# Fitting a helical minibinder to a streptococcal TetR/AcrR regulator

This site on a TetR/AcrR family transcriptional regulator from Streptococcus posed a mixed chemical problem. Aromatic and aliphatic side chains lay beside charged ones, so a binder had to cover greasy surface while leaving polar groups with water or a partner.

Target sequence: CIFRISTGKKIENITVSELCKKANLSRQAFYNHFDTKEDFVKQTIIIVLDKITTILNQDSSLDNINVIEEMLCFLYQNKRMIQPIAKNFPNIKIIIKKYITEVVENSEISNLKNRLEKFYKLPYDYALDIFSVTIEVIIFNWINNDFKESPKEVAQFIVSAVDIQNASFFELLLAQDFIQHLKESCKIF

Starting minibinder, 64 residues: MTKEEYAQEVFGVILDILLNDDTDDDDVDEAYDLFKLFLDAFDNDDKEEMSIILKKLIEIYEKN

Backbone model:
């Protein structure tokens, strides 16, 4: 994203060379069979996910909002290619949720199981699914609303929605504000 | 437009065409032929040809 490249790195477009290289493995199938249009779409998905994986591997802990923002900037820079797939490819949400789940499980987030179970108060598998679906929903809403928010804003949405380190702090703040409000109301009464 | 910007638009329109179930087979075949011509235009940095190909692809998509 031109607006906010926090590391100073240029956001890369998917190159014609990369797509042609992947498509070259499928070009003979395309010439022989009508069904190869699906292969072209699937190769595009693979290239996008490989690029996202490369960006995310810069910080495998996924705690660095700058890496999340860089990944979202990549999506934004390539939105013309991403939007048709996100809106129209069958089962794309299932594929992306599974991808997010694998990224999270393979990350170096310390004490991931304990953090998820503590935050959601659910067994790991349920907590991981909710964590993954939350990220998926935020990203797909953004894409389907024509990338209305900036990549930086969406990175903040994701971090805020899945900040499993601060769950206790958030609950305490709400309880304190509520109790303080009750105290003021009782004094008047 | 840069050739990378043309590539983004061309790939996007190709995906729109391929993912539209209403596109007939002749239009899909024409879109693929135009994609092959785009690859040659991109390699030669022929921006006039890239622009012409993008316009033709948009016409195929908007036909439906």
């Amino acid at each position: 994203c031109i607006f906010r490249i926090s590391t100073g790195k240029k956001i890369e477009n998917i190159t014609v060379s990369e797509l042609c290289k992947k498509a070259n493995l499928s070009r003979q199938a395309f010439y022989n069979h009508f069904d190869t249009k699906e292969d072209f779409v699937k190769q595009t998905i693979i290239i996008v996910l490989d690029k996202i994986t490369t960006i995310l591997n810069q910080d495998s802990s996924l705690d660095n909002i700058n890496v999340i923002e860089e990944m979202l900037c990549f999506l934004y820079q390539n939105k013309r290619m991403i939007q048709p797939i996100a809106k129209n490819f069958p089962n794309i949400k299932i594929i992306i949720k599974k991808y997010i789940t694998e990224v999270v499980e393979n990350s170096e987030i310390s004490n991931l199981k304990n953090r998820l179970e503590k935050f959601y108060k659910l067994p790991y598998d349920y907590a991981l699914d909710i964590f993954s679906v939350t990220i998926e929903v935020i990203i797909f809403n953004w894409i389907n609303n024509d990338f209305k928010e900036s990549p930086k804003e969406v990175a903040q949405f994701i971090v805020s929605a899945v900040d499993i380190q601060n769950a206790s702090f958030f609950e305490l703040l709400l309880a304190q504000d509520f109790i303080q409000h009750l105290k003021e109301s009782c004094k008047i009464f | 437009m840069t050739k990378e910007e043309y590539a983004q638009e061309v790939f996007g329109v190709i995906l729109d065409i391929l993912l539209n179930d209403d596109t007939d087979d002749d239009d899909v075949d024409e879109a693929y032929d135009l994609f092959k011509l785009f690859l040659d235009a991109f390699d030669n940095d022929d921006k006039e040809e890239m622009s012409i190909i993008l316009k033709k692809l948009i016409e195929i998509y908007e036909k439906n």

All structures and effects here came from comparing computed models, and none was measured.

In the starting model, the binder's first helix laid Phe11, Ile14, Leu15, Leu18 and Leu19 across a patch that included target Phe40, Val41, Met81 and Ile85. Binder Glu9 and Asp16 paired with target Arg80, while the second helix reached target Phe30 and Tyr31. Each round applied swaps to the best design so far.

## Round 1

Carrying Glu9 to Tyr, Leu15 to Tyr and Asp25 to Met, the binder was predicted to bind far worse than the starting design, and it could not be placed reliably. Tyr9 could not reproduce the salt bridge to target Arg80, and Tyr15 may have crowded the hydrophobic patch. Binder Asp25, on the second helix, had made no lasting contact. The effects were inseparable, and all were discarded.

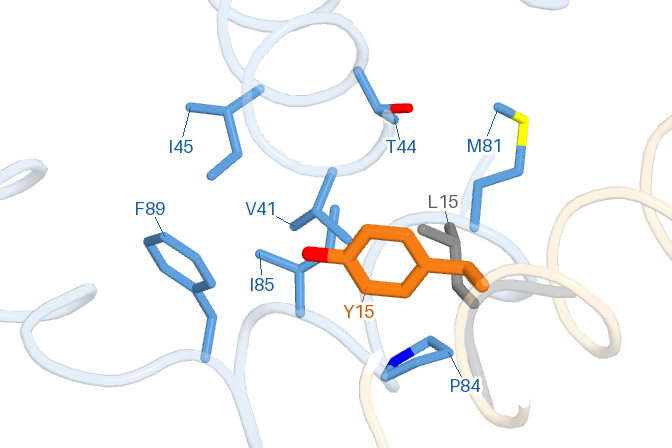
Leu15 to Tyr, overlaid on the earlier pose near target Val41, Met81 and Ile85, with the old side chain gray, the new one orange and target residues blue. Here and below, any dashes link polar atoms that lie close in one sampled model; only those that persist from model to model count as bonds in the text.

## Round 2

Within the binder, the Leu18 to Lys swap greatly decreased predicted affinity and was dropped. Leucine had rested against target Lys37 and Phe40. The variant's placement was uncertain, but a positive charge beside another lysine, with poorer cover for the ring, offered a plausible explanation.

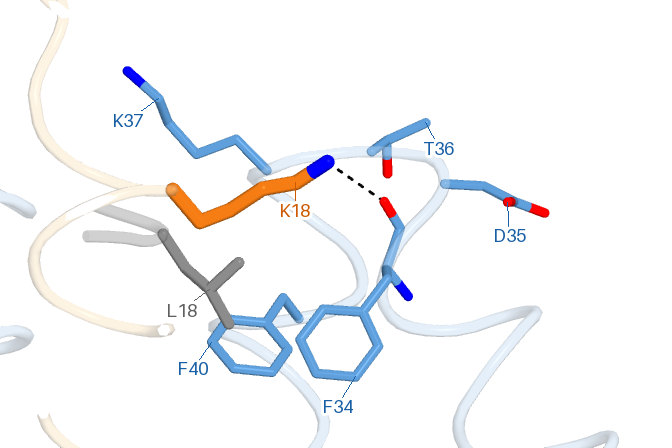
Leu18 to Lys beside target Lys37 and Phe40.

## Round 3

When Gly12 to Glu was introduced, the computed verdict was a large impairment. This first-helix glycine had only grazed target Arg80, Met81 and Pro84. No dependable arrangement emerged for the variant, suggesting too little room for glutamate despite the nearby positive charge. Glycine stayed.

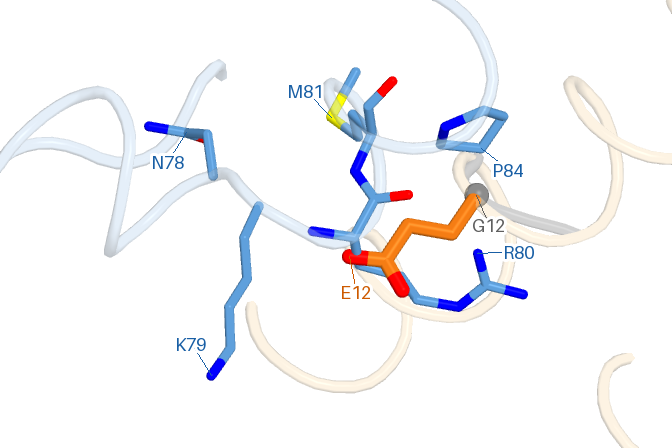
Gly12 to Glu, overlaid on the earlier pose near target Arg80, Met81 and Pro84.

## Round 4

With Ala7 to Met and Phe35 to Ile, the binder was expected to bind worse than the starting design. Binder Ala7 had brushed target Val16, and Phe35, on the second helix, had leaned on target Phe40. Crowding or lost aromatic contact could have been responsible, but the model was too uncertain to tell. Neither swap was kept.

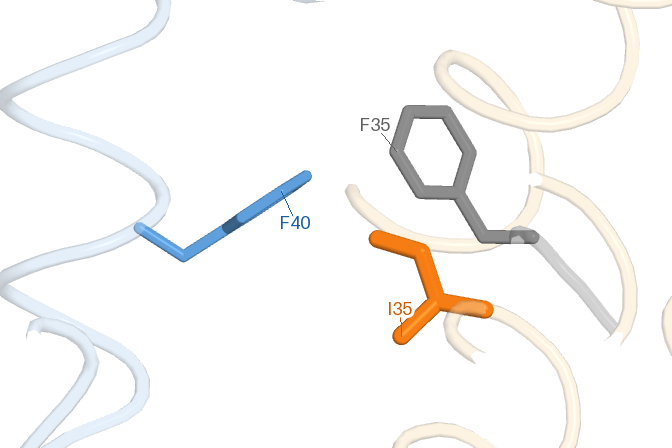
Phe35 to Ile beside target Phe40.

## Round 5

Together, Phe11 to Tyr, Tyr32 to Leu and Tyr61 to Lys greatly increased predicted affinity. Binder Tyr11 retained contact with target Val16, Leu19 and Met81, reached Phe40 and hydrogen-bonded to Thr44. Tyrosine can suit such a spot because its ring covers nonpolar surface while its hydroxyl finds a polar partner.

Binder Leu32 met target Thr36 and Phe40, whereas tyrosine had met Phe30. Lys61, on the third helix, came near target Arg80, a pairing of like charges that did not explain the gain. Elsewhere, binder Lys36 acquired a salt bridge to target Asp35. No swap could take sole credit, and all three went forward in the best design so far.

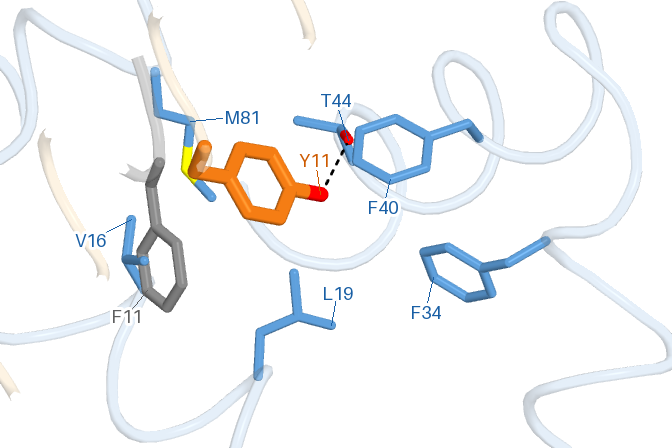
Phe11 to Tyr among target Val16, Leu19, Phe40, Thr44 and Met81.

## Round 6

Once Tyr11 to Phe, Gly12 to Tyr and Lys36 to Tyr were introduced, modelled binding was severely impaired. The hydrogen bond to target Thr44 and the salt bridge to target Asp35 disappeared, although binder Tyr36 bonded to the backbone of target Tyr31. Binder Tyr12 lay against target Arg80, which lost its pairing with binder Asp16. The new contacts apparently failed to repay the losses, and the swaps were discarded.

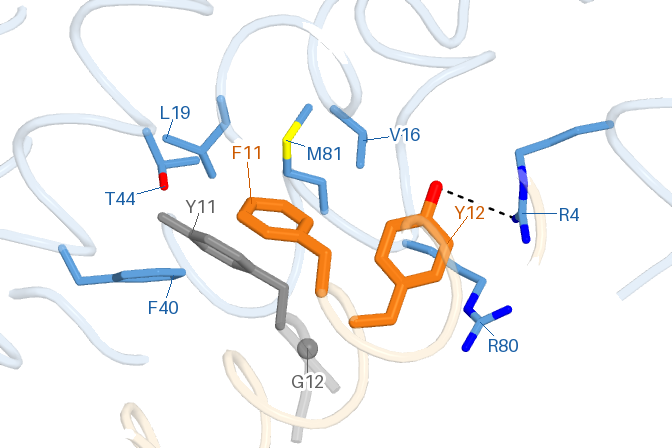
Tyr11 to Phe and Gly12 to Tyr near target Phe40, Thr44 and Arg80.

## Round 7

Bearing Glu4 to Asp, Glu9 to Ala and Leu32 to Ile, the binder was predicted to bind far worse than the best design so far. Its position was unresolved. Alanine removed a charge that had paired with target Arg80, and isoleucine changed the shape facing target Thr36 and Phe40. Binder Glu4 had only skimmed target Ser17. None was retained.

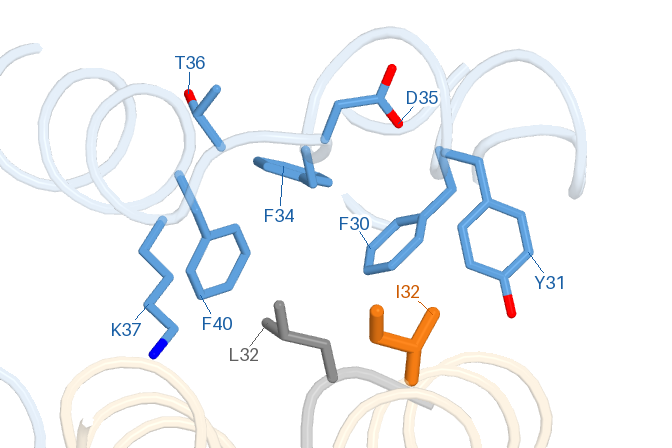
Leu32 to Ile near target Thr36, Lys37 and Phe40.

## Round 8

On its own, Ile14 to Thr increased computed affinity and joined the best design so far. Threonine still touched target Phe40. Binder Lys36 gained contact with target Phe34, while binder Leu39 left target Cys20 and Ala23. The smaller, more polar side chain may have let the helices settle differently, though the contacts gave no clear cause.

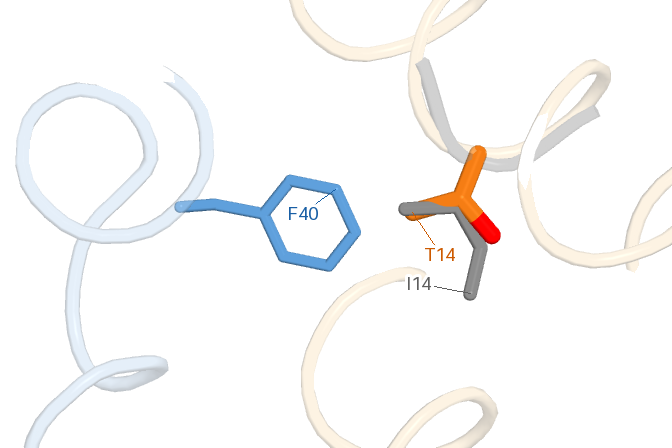
Ile14 to Thr beside target Phe40.

## Round 9

With Thr14 to Val, Leu32 to Ile and Lys36 to Phe introduced, the predicted verdict was a large impairment. Binder Val14 still met target Phe40, but Ile32 had no stable partner. Binder Phe36 reached target Arg27, Phe30 and Tyr31 at the cost of the bridge to Asp35, and binder Asp40 lost its hydrogen bond to target Tyr31. These losses probably outweighed the added aromatic contact, and the variant was set aside.

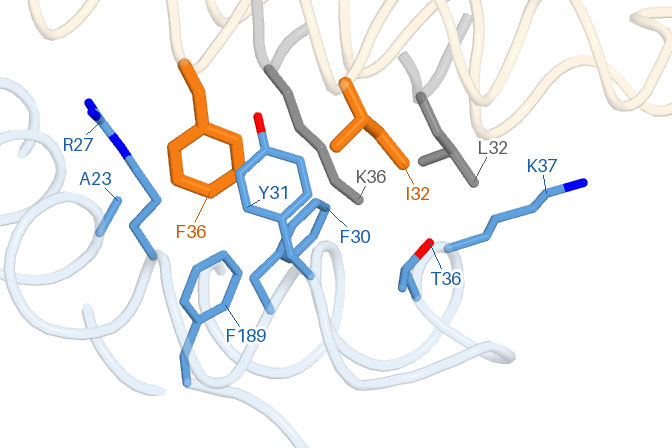
Lys36 to Phe and Leu32 to Ile near target Arg27, Phe30, Tyr31 and Thr36.

## Round 10

Carrying Leu19 to Val and Asp40 to Lys, the binder was modelled as binding far worse. Binder Leu19 had spanned target Val41, Pro84, Ile85 and Asn88, whereas the shorter valine reached only Asn88. Reversing the charge at binder position 40 removed a salt bridge to target Arg27 and a hydrogen bond to target Tyr31. Either swap could have dominated, and both were dropped.

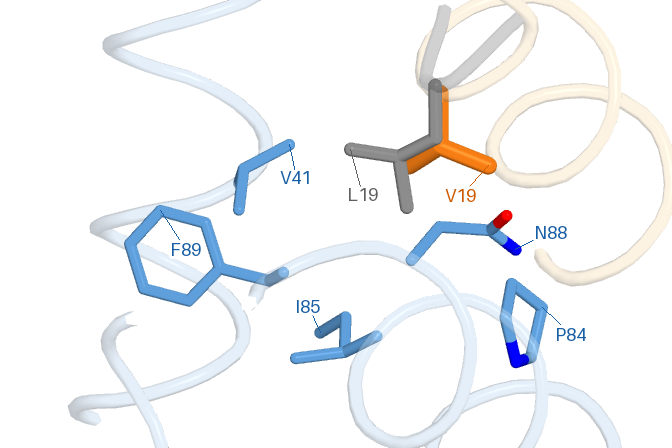
Leu19 to Val among target Val41, Pro84, Ile85 and Asn88.

## Round 11

The Glu9 to Asp swap decreased expected affinity. Aspartate kept the salt bridge to target Arg80 but no longer nestled against it, and binder Asp16 lost its own bridge to that arginine. Binder Lys61 also ceased to sit near it, evidently without enough benefit. Glutamate's extra methylene seemed to matter even with charge conserved, and Glu9 stayed.

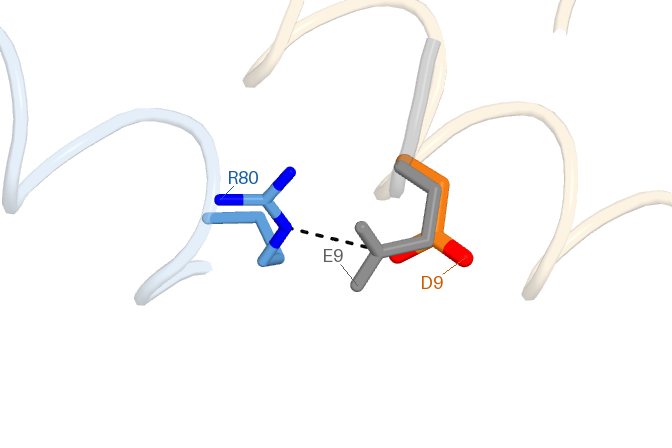
Glu9 to Asp beside target Arg80.

## Round 12

When Leu18 to Asp and Leu39 to Val were introduced, computed binding was greatly impaired, with no trustworthy placement. Aspartate might have complemented target Lys37, but would also have put a charge against target Phe40. Valine shortened a side chain that had reached target Val16, Phe30 and Tyr31. Both leucines were restored.

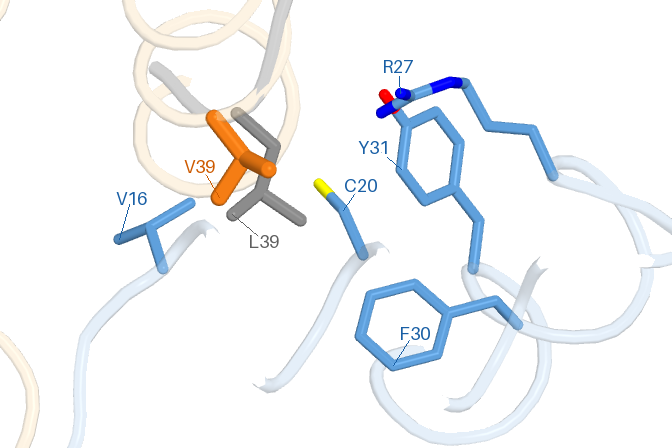
Leu39 to Val, overlaid on the earlier pose near target Val16, Phe30 and Tyr31.

## Round 13

With Tyr11 to Phe, Leu32 to Met and Phe35 to Pro, the binder was expected to bind far worse. The hydrogen bond to target Thr44 vanished again. Binder Met32 lay along target residues 34 to 37, but Pro35 gave up the ring's contacts with target Leu19, Phe34 and Phe40. Lacking a backbone amide hydrogen, proline may also have disturbed the second helix. Nothing carried forward from this round.

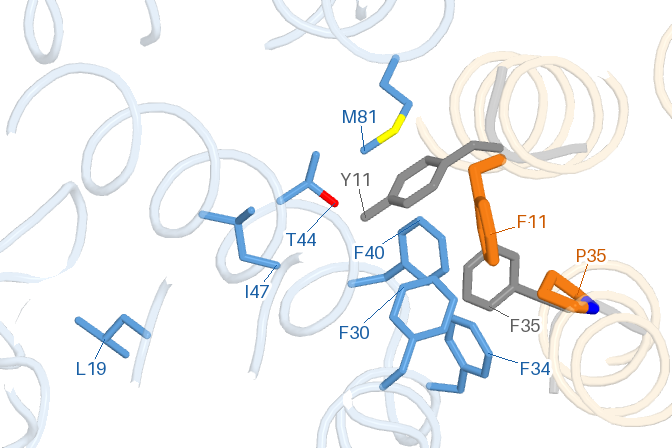
Tyr11 to Phe and Phe35 to Pro near target Phe34, Phe40 and Thr44.

## Round 14

The Leu32 to Ser and Phe35 to Tyr swaps sharply decreased predicted affinity and were rejected. Both original side chains had helped cover target Phe40. Serine offered less nonpolar surface, and tyrosine may have buried an unpartnered hydroxyl, but the complex was too uncertain to confirm either idea.

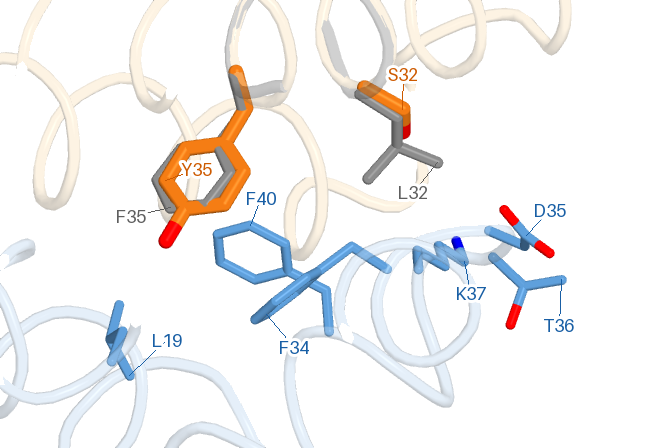
Leu32 to Ser and Phe35 to Tyr, overlaid on the earlier pose near target Phe34, Thr36 and Phe40.

## Round 15

With Val13 to Thr and Leu18 to Val introduced, the modelled verdict was improvement. Binder Val13 had scarcely reached target Arg80, whereas the similarly sized threonine hydrogen-bonded to it. Binder Val18 preserved contact with target Lys37 and Phe40 and, unlike the lysine and aspartate tried there, remained nonpolar. Their contributions were not separated, and both entered the best design so far.

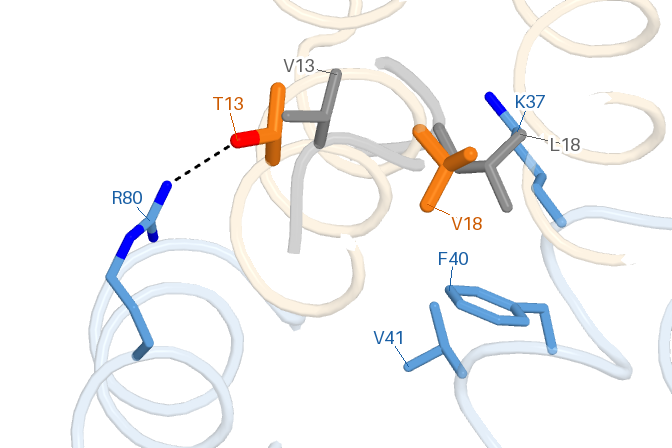
Leu18 to Val and Val13 to Thr near target Lys37, Phe40 and Arg80.

## Round 16

Carrying Gln8 to Ala, Leu19 to Lys and Lys36 to Phe, the binder was predicted to bind far worse, and found no convincing position. The swaps removed side chains that had bonded to target Asn78 and Asp35, and aimed a charge at the greasy surface of target Val41, Ile85 and Phe89. Any could have contributed, and none was kept.

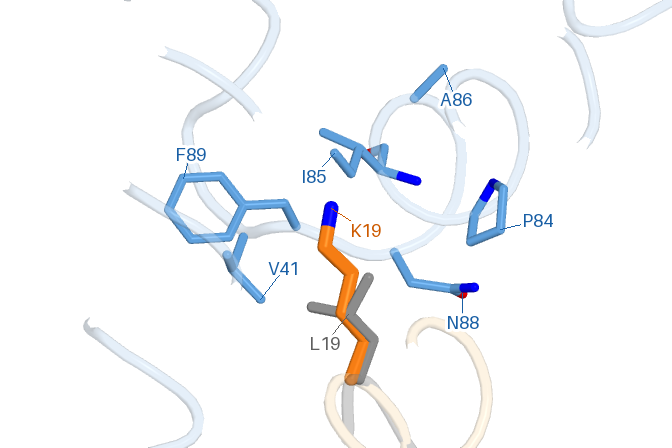
Leu19 to Lys, overlaid on the earlier pose near target Val41, Ile85 and Phe89.

## What the predictions favored

The best design overall came from round 15. It combined Phe11 to Tyr, Val13 to Thr, Ile14 to Thr, Leu18 to Val, Tyr32 to Leu and Tyr61 to Lys, and was predicted to bind far better than the start, through a confidently modelled interface.

Final sequence: MTKEEYAQEVYGTTLDIVLNDDTDDDDVDEALDLFKLFLDAFDNDDKEEMSIILKKLIEIKEKN

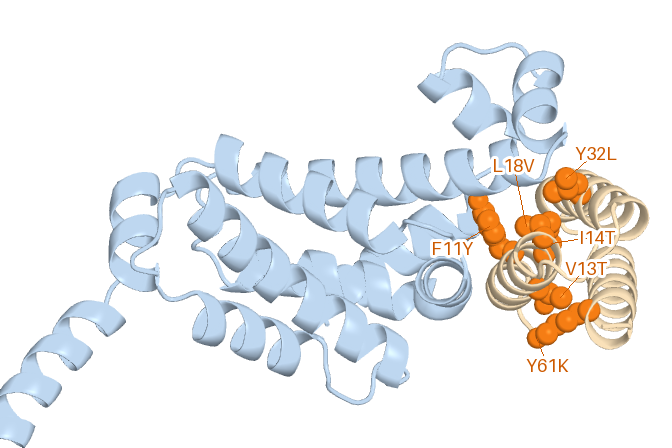
The final complex, with the target pale blue, the binder pale orange and side chains that differ from the start as orange spheres.

The predictions favored nonpolar cover around target Phe40, from binder Leu15, Val18, Leu32 and Phe35, with the smaller Thr14 alongside. Binder Leu19 extended that cover toward target Ile85 and Phe89, and binder Leu39 toward target Val16 and Phe30. At binder position 11, the best models had a ring with a hydroxyl for target Thr44, although that swap was never tested alone.

Around this core, they favored matched polar groups. Target Arg80 took the long acidic side chain of binder Glu9, together with Asp16 and the hydroxyl of Thr13. Binder Gln8, Lys36 and Asp40 paired with target Asn78, Asp35 and Arg27, respectively.

The clearest things to avoid, each tested singly, were lysine at binder position 18, glutamate in place of Gly12 and shortening Glu9. Combined swaps argued more tentatively against shortening Leu19 or Leu39, replacing Leu15 or Phe35, and trading the Lys36 salt bridge for an aromatic ring.